# Designing a minibinder against guanine deaminase

The target was guanine deaminase from Pseudomonadota: MKIYNNQVIERLLSVMEDHIIPLTQQGIKLGNKIFGAAILKKADLSLVIAETNNEIENPLWHGEIHTLKKFYELPKNLRLPPEDCIFFSTHEPCSLCLSAITWAGYDNFYYFFRYEETQDEFGIPHDLNILAEVFQCKNGEYVARNKYWNSYYLLDLISQCESPLKEHFLAKVATLREIYAALSAIYQHNKKDNDIPLS

The starting binder was an 80-residue miniprotein: QKGLSSEEREKAEKAMVEMMEDLLDIITEFRKRSKKQSGSSPDPDDPPSDRPSRRRRRTQAELREILKAARKLKKALKKQ

Predicted starting complex, target first:
Amino acid sequence: MKIYNNQVIERLLSVMEDHIIPLTQQGIKLGNKIFGAAILKKADLSLVIAETNNEIENPLWHGEIHTLKKFYELPKNLRLPPEDCIFFSTHEPCSLCLSAITWAGYDNFYYFFRYEETQDEFGIPHDLNILAEVFQCKNGEYVARNKYWNSYYLLDLISQCESPLKEHFLAKVATLREIYAALSAIYQHNKKDNDIPLS
Amino acid sequence: QKGLSSEEREKAEKAMVEMMEDLLDIITEFRKRSKKQSGSSPDPDDPPSDRPSRRRRRTQAELREILKAARKLKKALKKQ
């Protein structure tokens, strides 16, 4: 249990760095946002698919939705049942994506940045605003453990790791934070030219 | 540079954004070279390799500090 959780943490941080970030680097040049997602196999933590948002083409194609779309475009023999998969989002899923993950039958998701960071560090306040205004879900406090899935905040899992592995993960987190801060600064500059309704 | 005109400030901000894009591309290229030098990839489609070399880690750390400085300068340019 501890060993598997440590492997999941290591693997998700690597997927962010090696697969999601390169896609996002290209997307922000076009005016797309910084959000991405991935689907992995539970059994061996191999990557099934990773994507970045494509809100320029369709404002509903958030990182999570775009990833789910591409997953179902895979040949059927490459698609696993959702109960055999890990769902990962770089940023805590908004109300649209929480619903999509639920309807798609995933029993889990992991995320790296919380709603507060998306709002305060990345300047995109819509997740909290929509949850509060449309759903009366105060402070982004949806039910994290429910009959459909359990959600996992990666930094909470890292905080429970033992030394020296904890410090190893925290160093990776620090590097990822700097990369996303730079991606966000580029997006904030480029969004002047995009047509995304809630940019 | 508190004495910059609005036009000069916009030009400097654009230059900082372009520099950040270039730095991110360089970091990505170092990661690709790290995978080539190790003879393996760190993901499950390619078995995980050992840690990046000490030289690559130091260079990535230096690039990260430059990115941080560029962000701080860009943020300062937006302030009046």

The site lay on two helical stretches of the target. One ran from Glu10 to Lys29 and mixed charged and polar side chains with Ile21 and Pro22. The other ran from Lys172 to His189 and included a nonpolar patch around Ala182, Leu183, Ala185 and Ile186. The binder had two helices joined by a long loop, and began without a reliable pose on the target.

Every structure here, and every gain, loss or lack of change, is a computational estimate rather than a measurement. Each round applied its swaps to the running best and was compared with it.

## Round 1: V17I/M20A

The pair V17I/M20A was inferior to the starting design by the score. In the binder's first helix, it lengthened one nonpolar side chain and trimmed another to a methyl group. Neither design docked reliably, so no contacts could explain the difference.

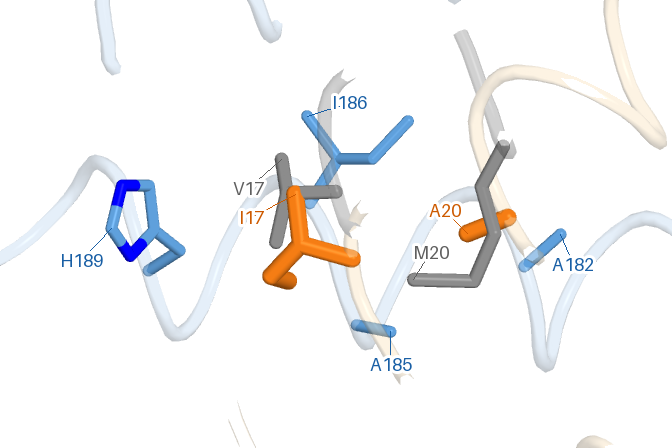
V17I/M20A near target Ala182, Ala185, Ile186 and His189, with old side chains in gray, new ones in orange and target residues in blue. Only one of the repeated predictions is pictured each time, with dashes for its possible hydrogen bonds; the discussion ignores those that don't recur across predictions.

## Round 2: M20A

With M20A alone, predicted binding was weaker. Alanine offers much less nonpolar surface than methionine, but with the pose still uncertain, the loss could not be traced to a particular contact.

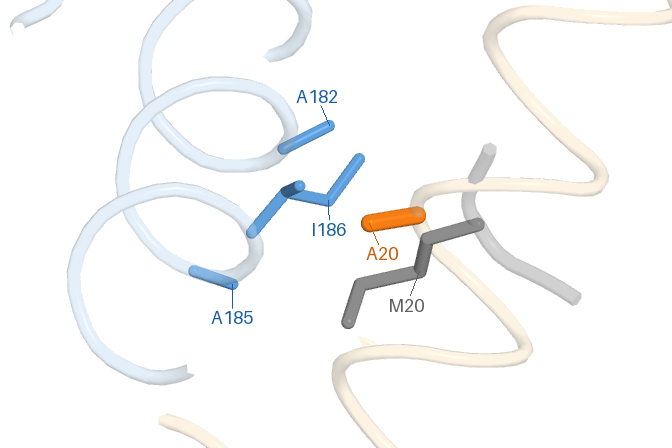
M20A near target Ala182, Ala185 and Ile186.

## Round 3: E21V

The swap E21V was expected to hurt. It replaced an acid in the first helix with a small hydrophobic side chain, and the binder still had no dependable placement from which to read a cause.

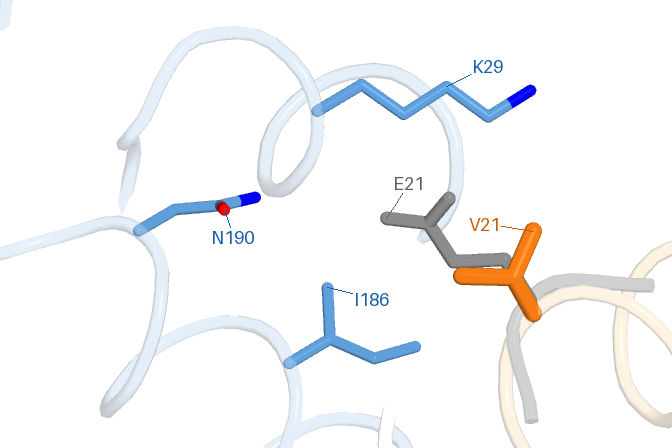
E21V near target Lys29, Ile186 and Asn190.

## Round 4: D43E

D43E was predicted to destabilize the complex. It kept the negative charge in the binder's loop and added a methylene group. The docking remained unresolved, and the starting design stayed the running best.

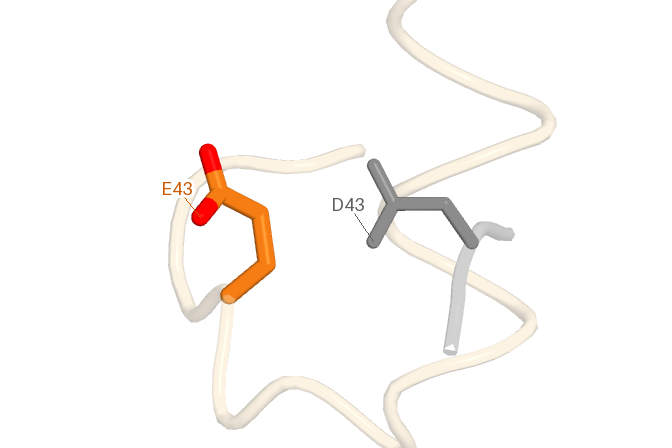
D43E, with the old binder laid onto the new pose and no target residue close enough to draw.

## Round 5: K74M

K74M made predicted binding stronger and was carried forward. The binder now had a credible pose, in which Met74, in the second helix, rested against target Ala185. Methionine has roughly lysine's reach without its charge, which probably suited this nonpolar spot.

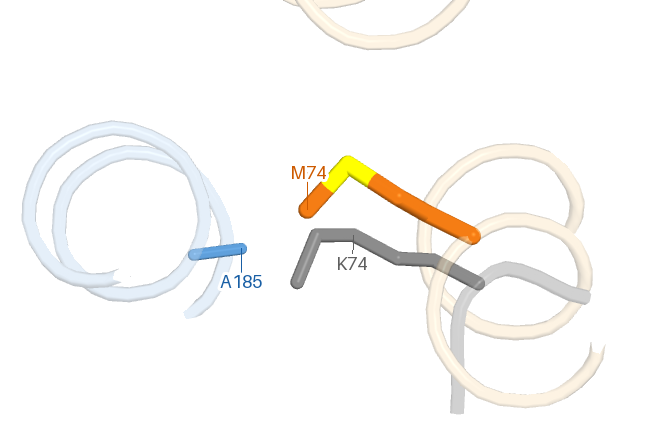
K74M beside target Ala185.

## Round 6: L67V

L67V was inferior by the score and was dropped. Leu67, in the binder's second helix, had lain against target Ala182, and with valine the pose became uncertain again. Valine is shorter and less favorable in helices, so either reach or helix stability may have suffered.

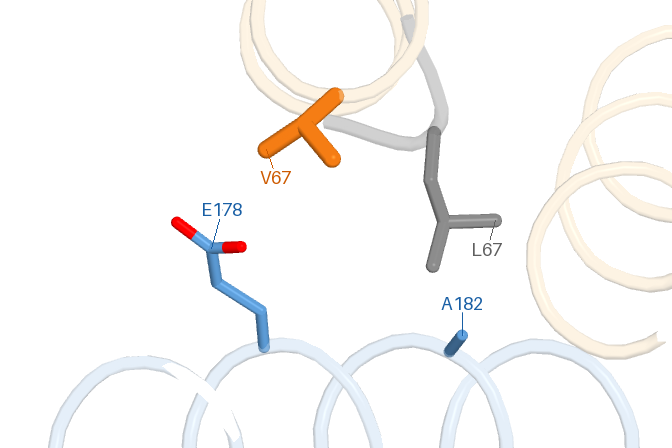
L67V near target Glu178 and Ala182.

## Round 7: V17I

V17I, this time alone and with Met74 present, was predicted to stabilize the complex and was kept. Like valine, Ile17 touched target Ile186 and His189, and its extra carbon may have improved the fit.

Contacts also shifted elsewhere. Binder Leu24 gained packing and a backbone hydrogen bond with target Gln25, and binder Asp25 formed a salt bridge with target Lys29. Meanwhile, binder Met20 lost contact with target Ala185, and Leu24 with target Ile179. The benefit may therefore have come partly from a resettling of the first helix.

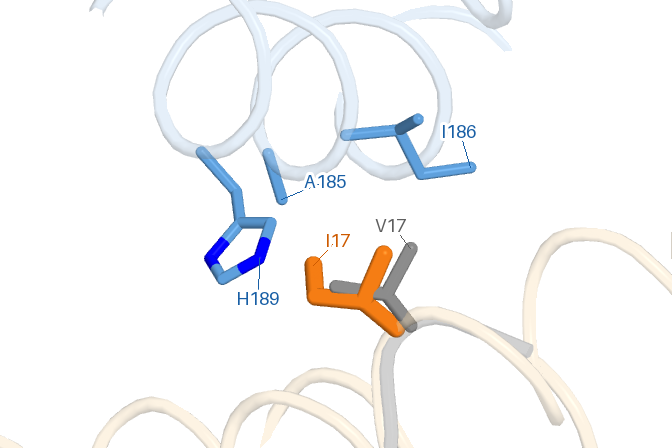
V17I beside target Ala185, Ile186 and His189.

## Round 8: E21V

On the new running best, E21V was expected to help, and it was retained. Both glutamate and valine lay against target Lys29 and Ile186. Valine plausibly made a better neighbor for the isoleucine and for the lysine's hydrocarbon stem.

The same swap had been inferior in round 3, before the binder had a defined pose. A swap's value can depend on the design that receives it.

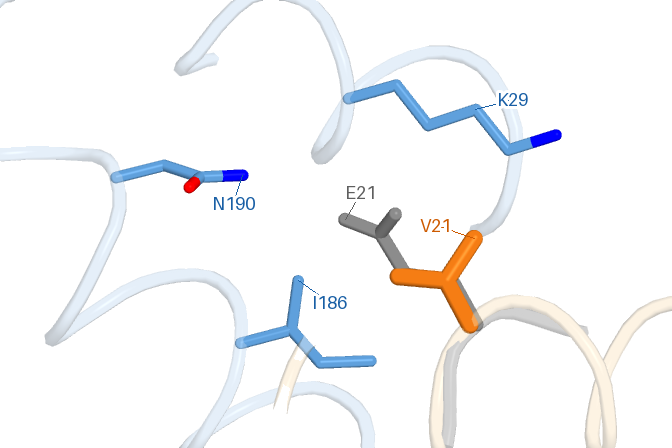
E21V beside target Lys29, Ile186 and Asn190.

## Round 9: T28I/Q60L

T28I/Q60L was superior by the score, and both swaps entered the running best. In the first helix, Thr28 had touched target Pro22 and hydrogen-bonded to target Gln25. Ile28 gave up that bond but nestled against target Ile21, Pro22 and Gln25. Position 60, in the second helix, made no lasting target contact as either residue.

Elsewhere, the backbone of binder Val21 gained a hydrogen bond to target Gln25, binder Arg31 met target Asp18, and binder Arg64 formed a salt bridge with target Glu17. Broader nonpolar packing at position 28 was a plausible cause, but neither swap was tested alone.

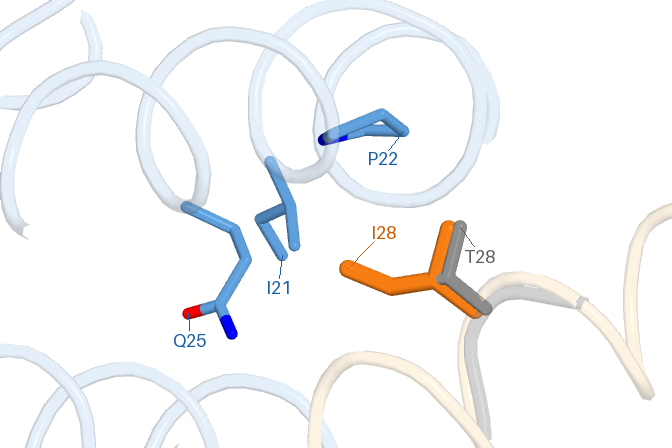
T28I beside target Ile21, Pro22 and Gln25.

## Round 10: M20A

Predicted binding was much weaker when M20A was tried on this design. Binder Met20 had spanned target Ala182 and Ile186, and the alanine variant lost its reliable pose. A methyl group probably could not cover that patch, a reading consistent with the earlier M20A results.

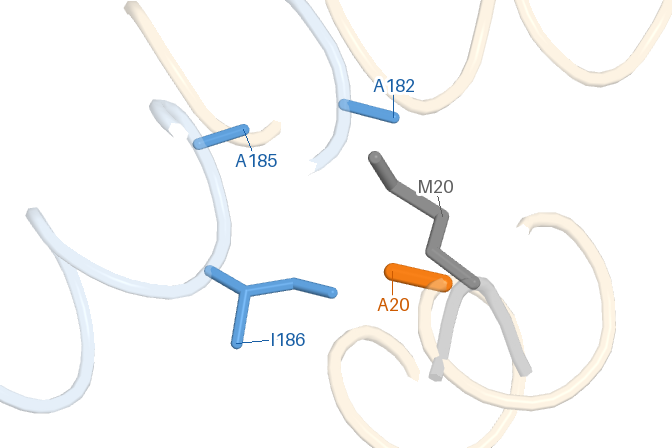
M20A near target Ala182, Ala185 and Ile186.

## Round 11: L67N

L67N was predicted to destabilize the complex severely. Leucine's contact with target Ala182 gave way to uncertain docking. Asparagine is near leucine in size but polar, and also a poorer helix former. Together with round 6, this suggested a need for leucine's nonpolar reach, its helix preference, or both.

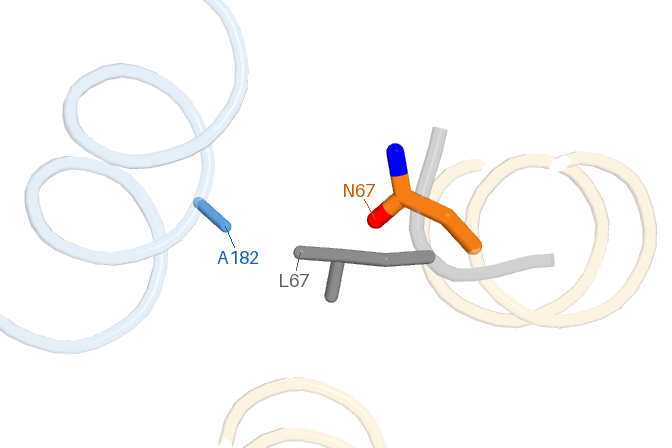
L67N near target Ala182.

## Round 12: K14R/L67V

The combination K14R/L67V was far inferior by the score. Lys14, in the binder's first helix, had only grazed target His189, whereas Leu67 had rested on target Ala182. The variant had no trustworthy pose. L67V was the likelier culprit given its earlier result alone, though a contribution from arginine could not be excluded.

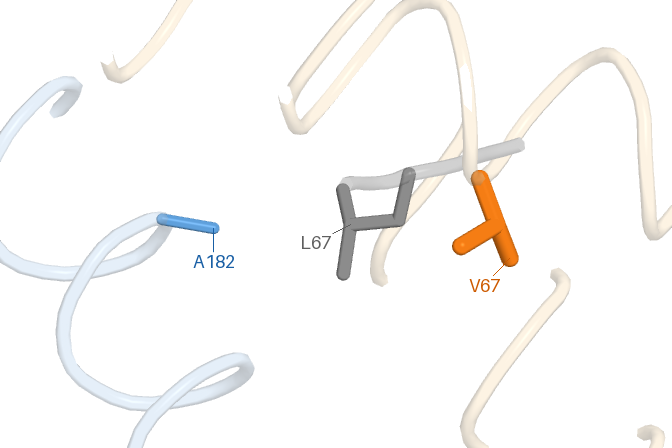
L67V near target Ala182.

## Round 13: S5T/M19R

S5T/M19R was expected to hurt greatly. Neither binder Ser5, in the N-terminal loop, nor Met19, in the first helix, had maintained contact with the target, yet the pose became unreliable. The contacts did not explain this. An effect on the binder's own fold was possible, but could not be assigned to either swap.

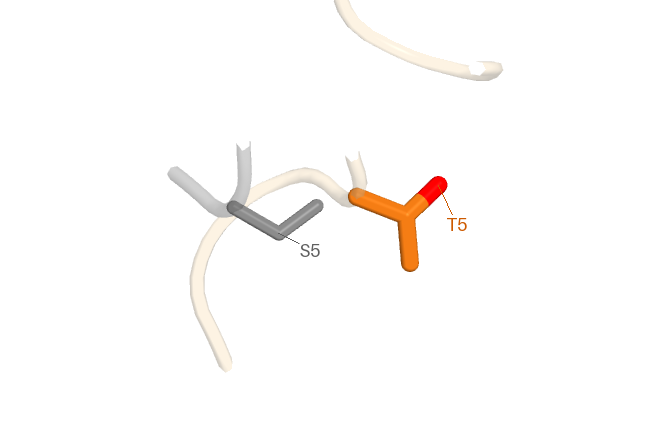
S5T, with no target residue close enough to draw.

## Round 14: D25T

D25T left predicted binding far weaker. Binder Asp25 had hydrogen-bonded to target Gln25 and formed a salt bridge with target Lys29, and with threonine the binder no longer docked convincingly. Threonine can form hydrogen bonds but carries no charge, so the missing salt bridge was a likely cause. Its branching next to the backbone may also have been unfavorable in the helix.

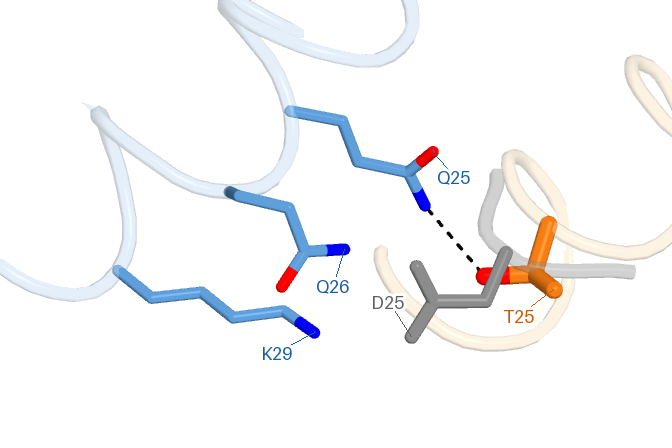
D25T near target Gln25, Gln26 and Lys29.

## Round 15: M20A/I27M

By the score, M20A/I27M fell far below the running best. It removed the methionine that covered target Ala182 and Ile186, and changed Ile27, a first-helix residue with no persistent target contact. No dependable pose remained. M20A alone had been enough for a large loss, and the new methionine did not rescue it.

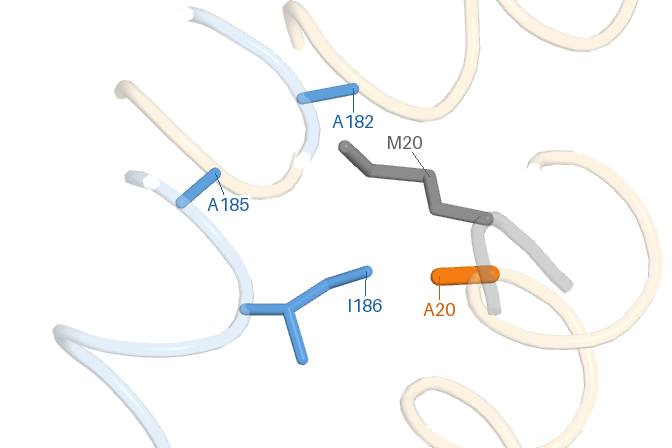
M20A near target Ala182, Ala185 and Ile186.

## Round 16: D25V/D46Y

D25V/D46Y was predicted to destabilize the complex substantially, and the placement again became uncertain. Valine could supply neither of binder Asp25's polar links to target Gln25 and Lys29, while Asp46, in the loop, had no stable target contact to lose. The result agreed with D25T, although tyrosine's share was unknown.

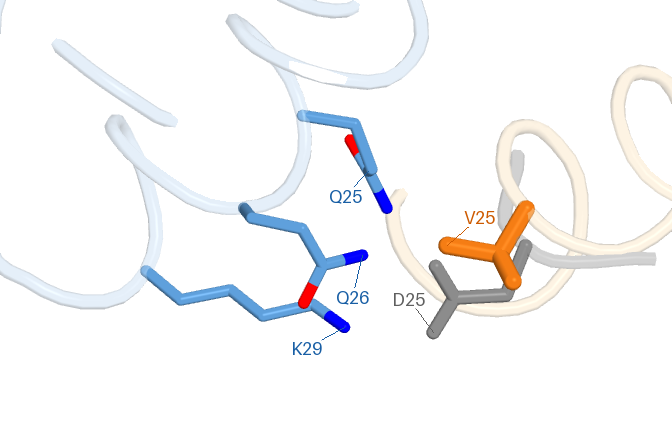
D25V near target Gln25, Gln26 and Lys29, with the variant laid onto the earlier design's pose.

## The final design

The best design overall came from round 9 and carried V17I/E21V/T28I/Q60L/K74M: QKGLSSEEREKAEKAMIEMMVDLLDIIIEFRKRSKKQSGSSPDPDDPPSDRPSRRRRRTLAELREILKAARKLMKALKKQ

It was far superior to the start by the score, and its interface was predicted with confidence.

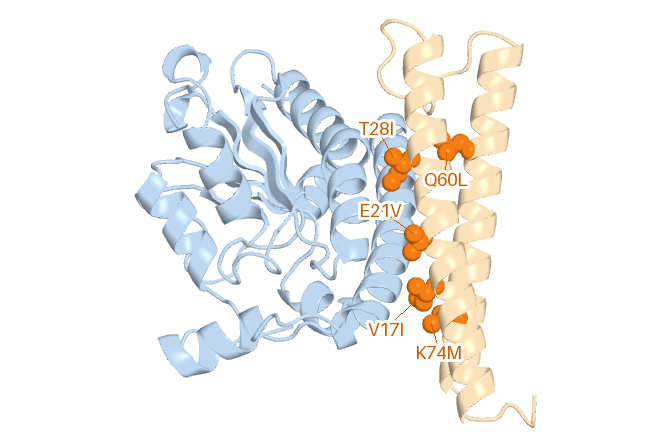
The final complex, with the target in pale blue, the binder in pale orange and side chains that differ from the start as orange spheres.

## What this target wants from a binder

The predictions favored a nonpolar face on the first helix. Binder Ile17, Met20 and Val21 gathered around target Ile186, Leu24 met target Gln25 and Leu183, and Ile28 covered target Ile21 and Pro22. From the second helix, Leu67 joined Met20 on target Ala182. Methionine was also favored over lysine at binder position 74, although its contact with target Ala185 was not evident in the final model.

Complementary charges bordered this face. The best supported was binder Asp25, paired with target Lys29. Binder Arg31, Lys35, Arg64 and Arg71 formed salt bridges to target Glu17, Asp18 or Glu178, but were never varied. Binder Asp43 paired with target Lys172 while also lying near the like-charged target Glu10.

The predictions argued against shortening Met20, replacing Leu67 with a smaller or polar residue, or exchanging Asp25 for a neutral, branched one. They also cautioned against assuming that positions away from the interface are free to change.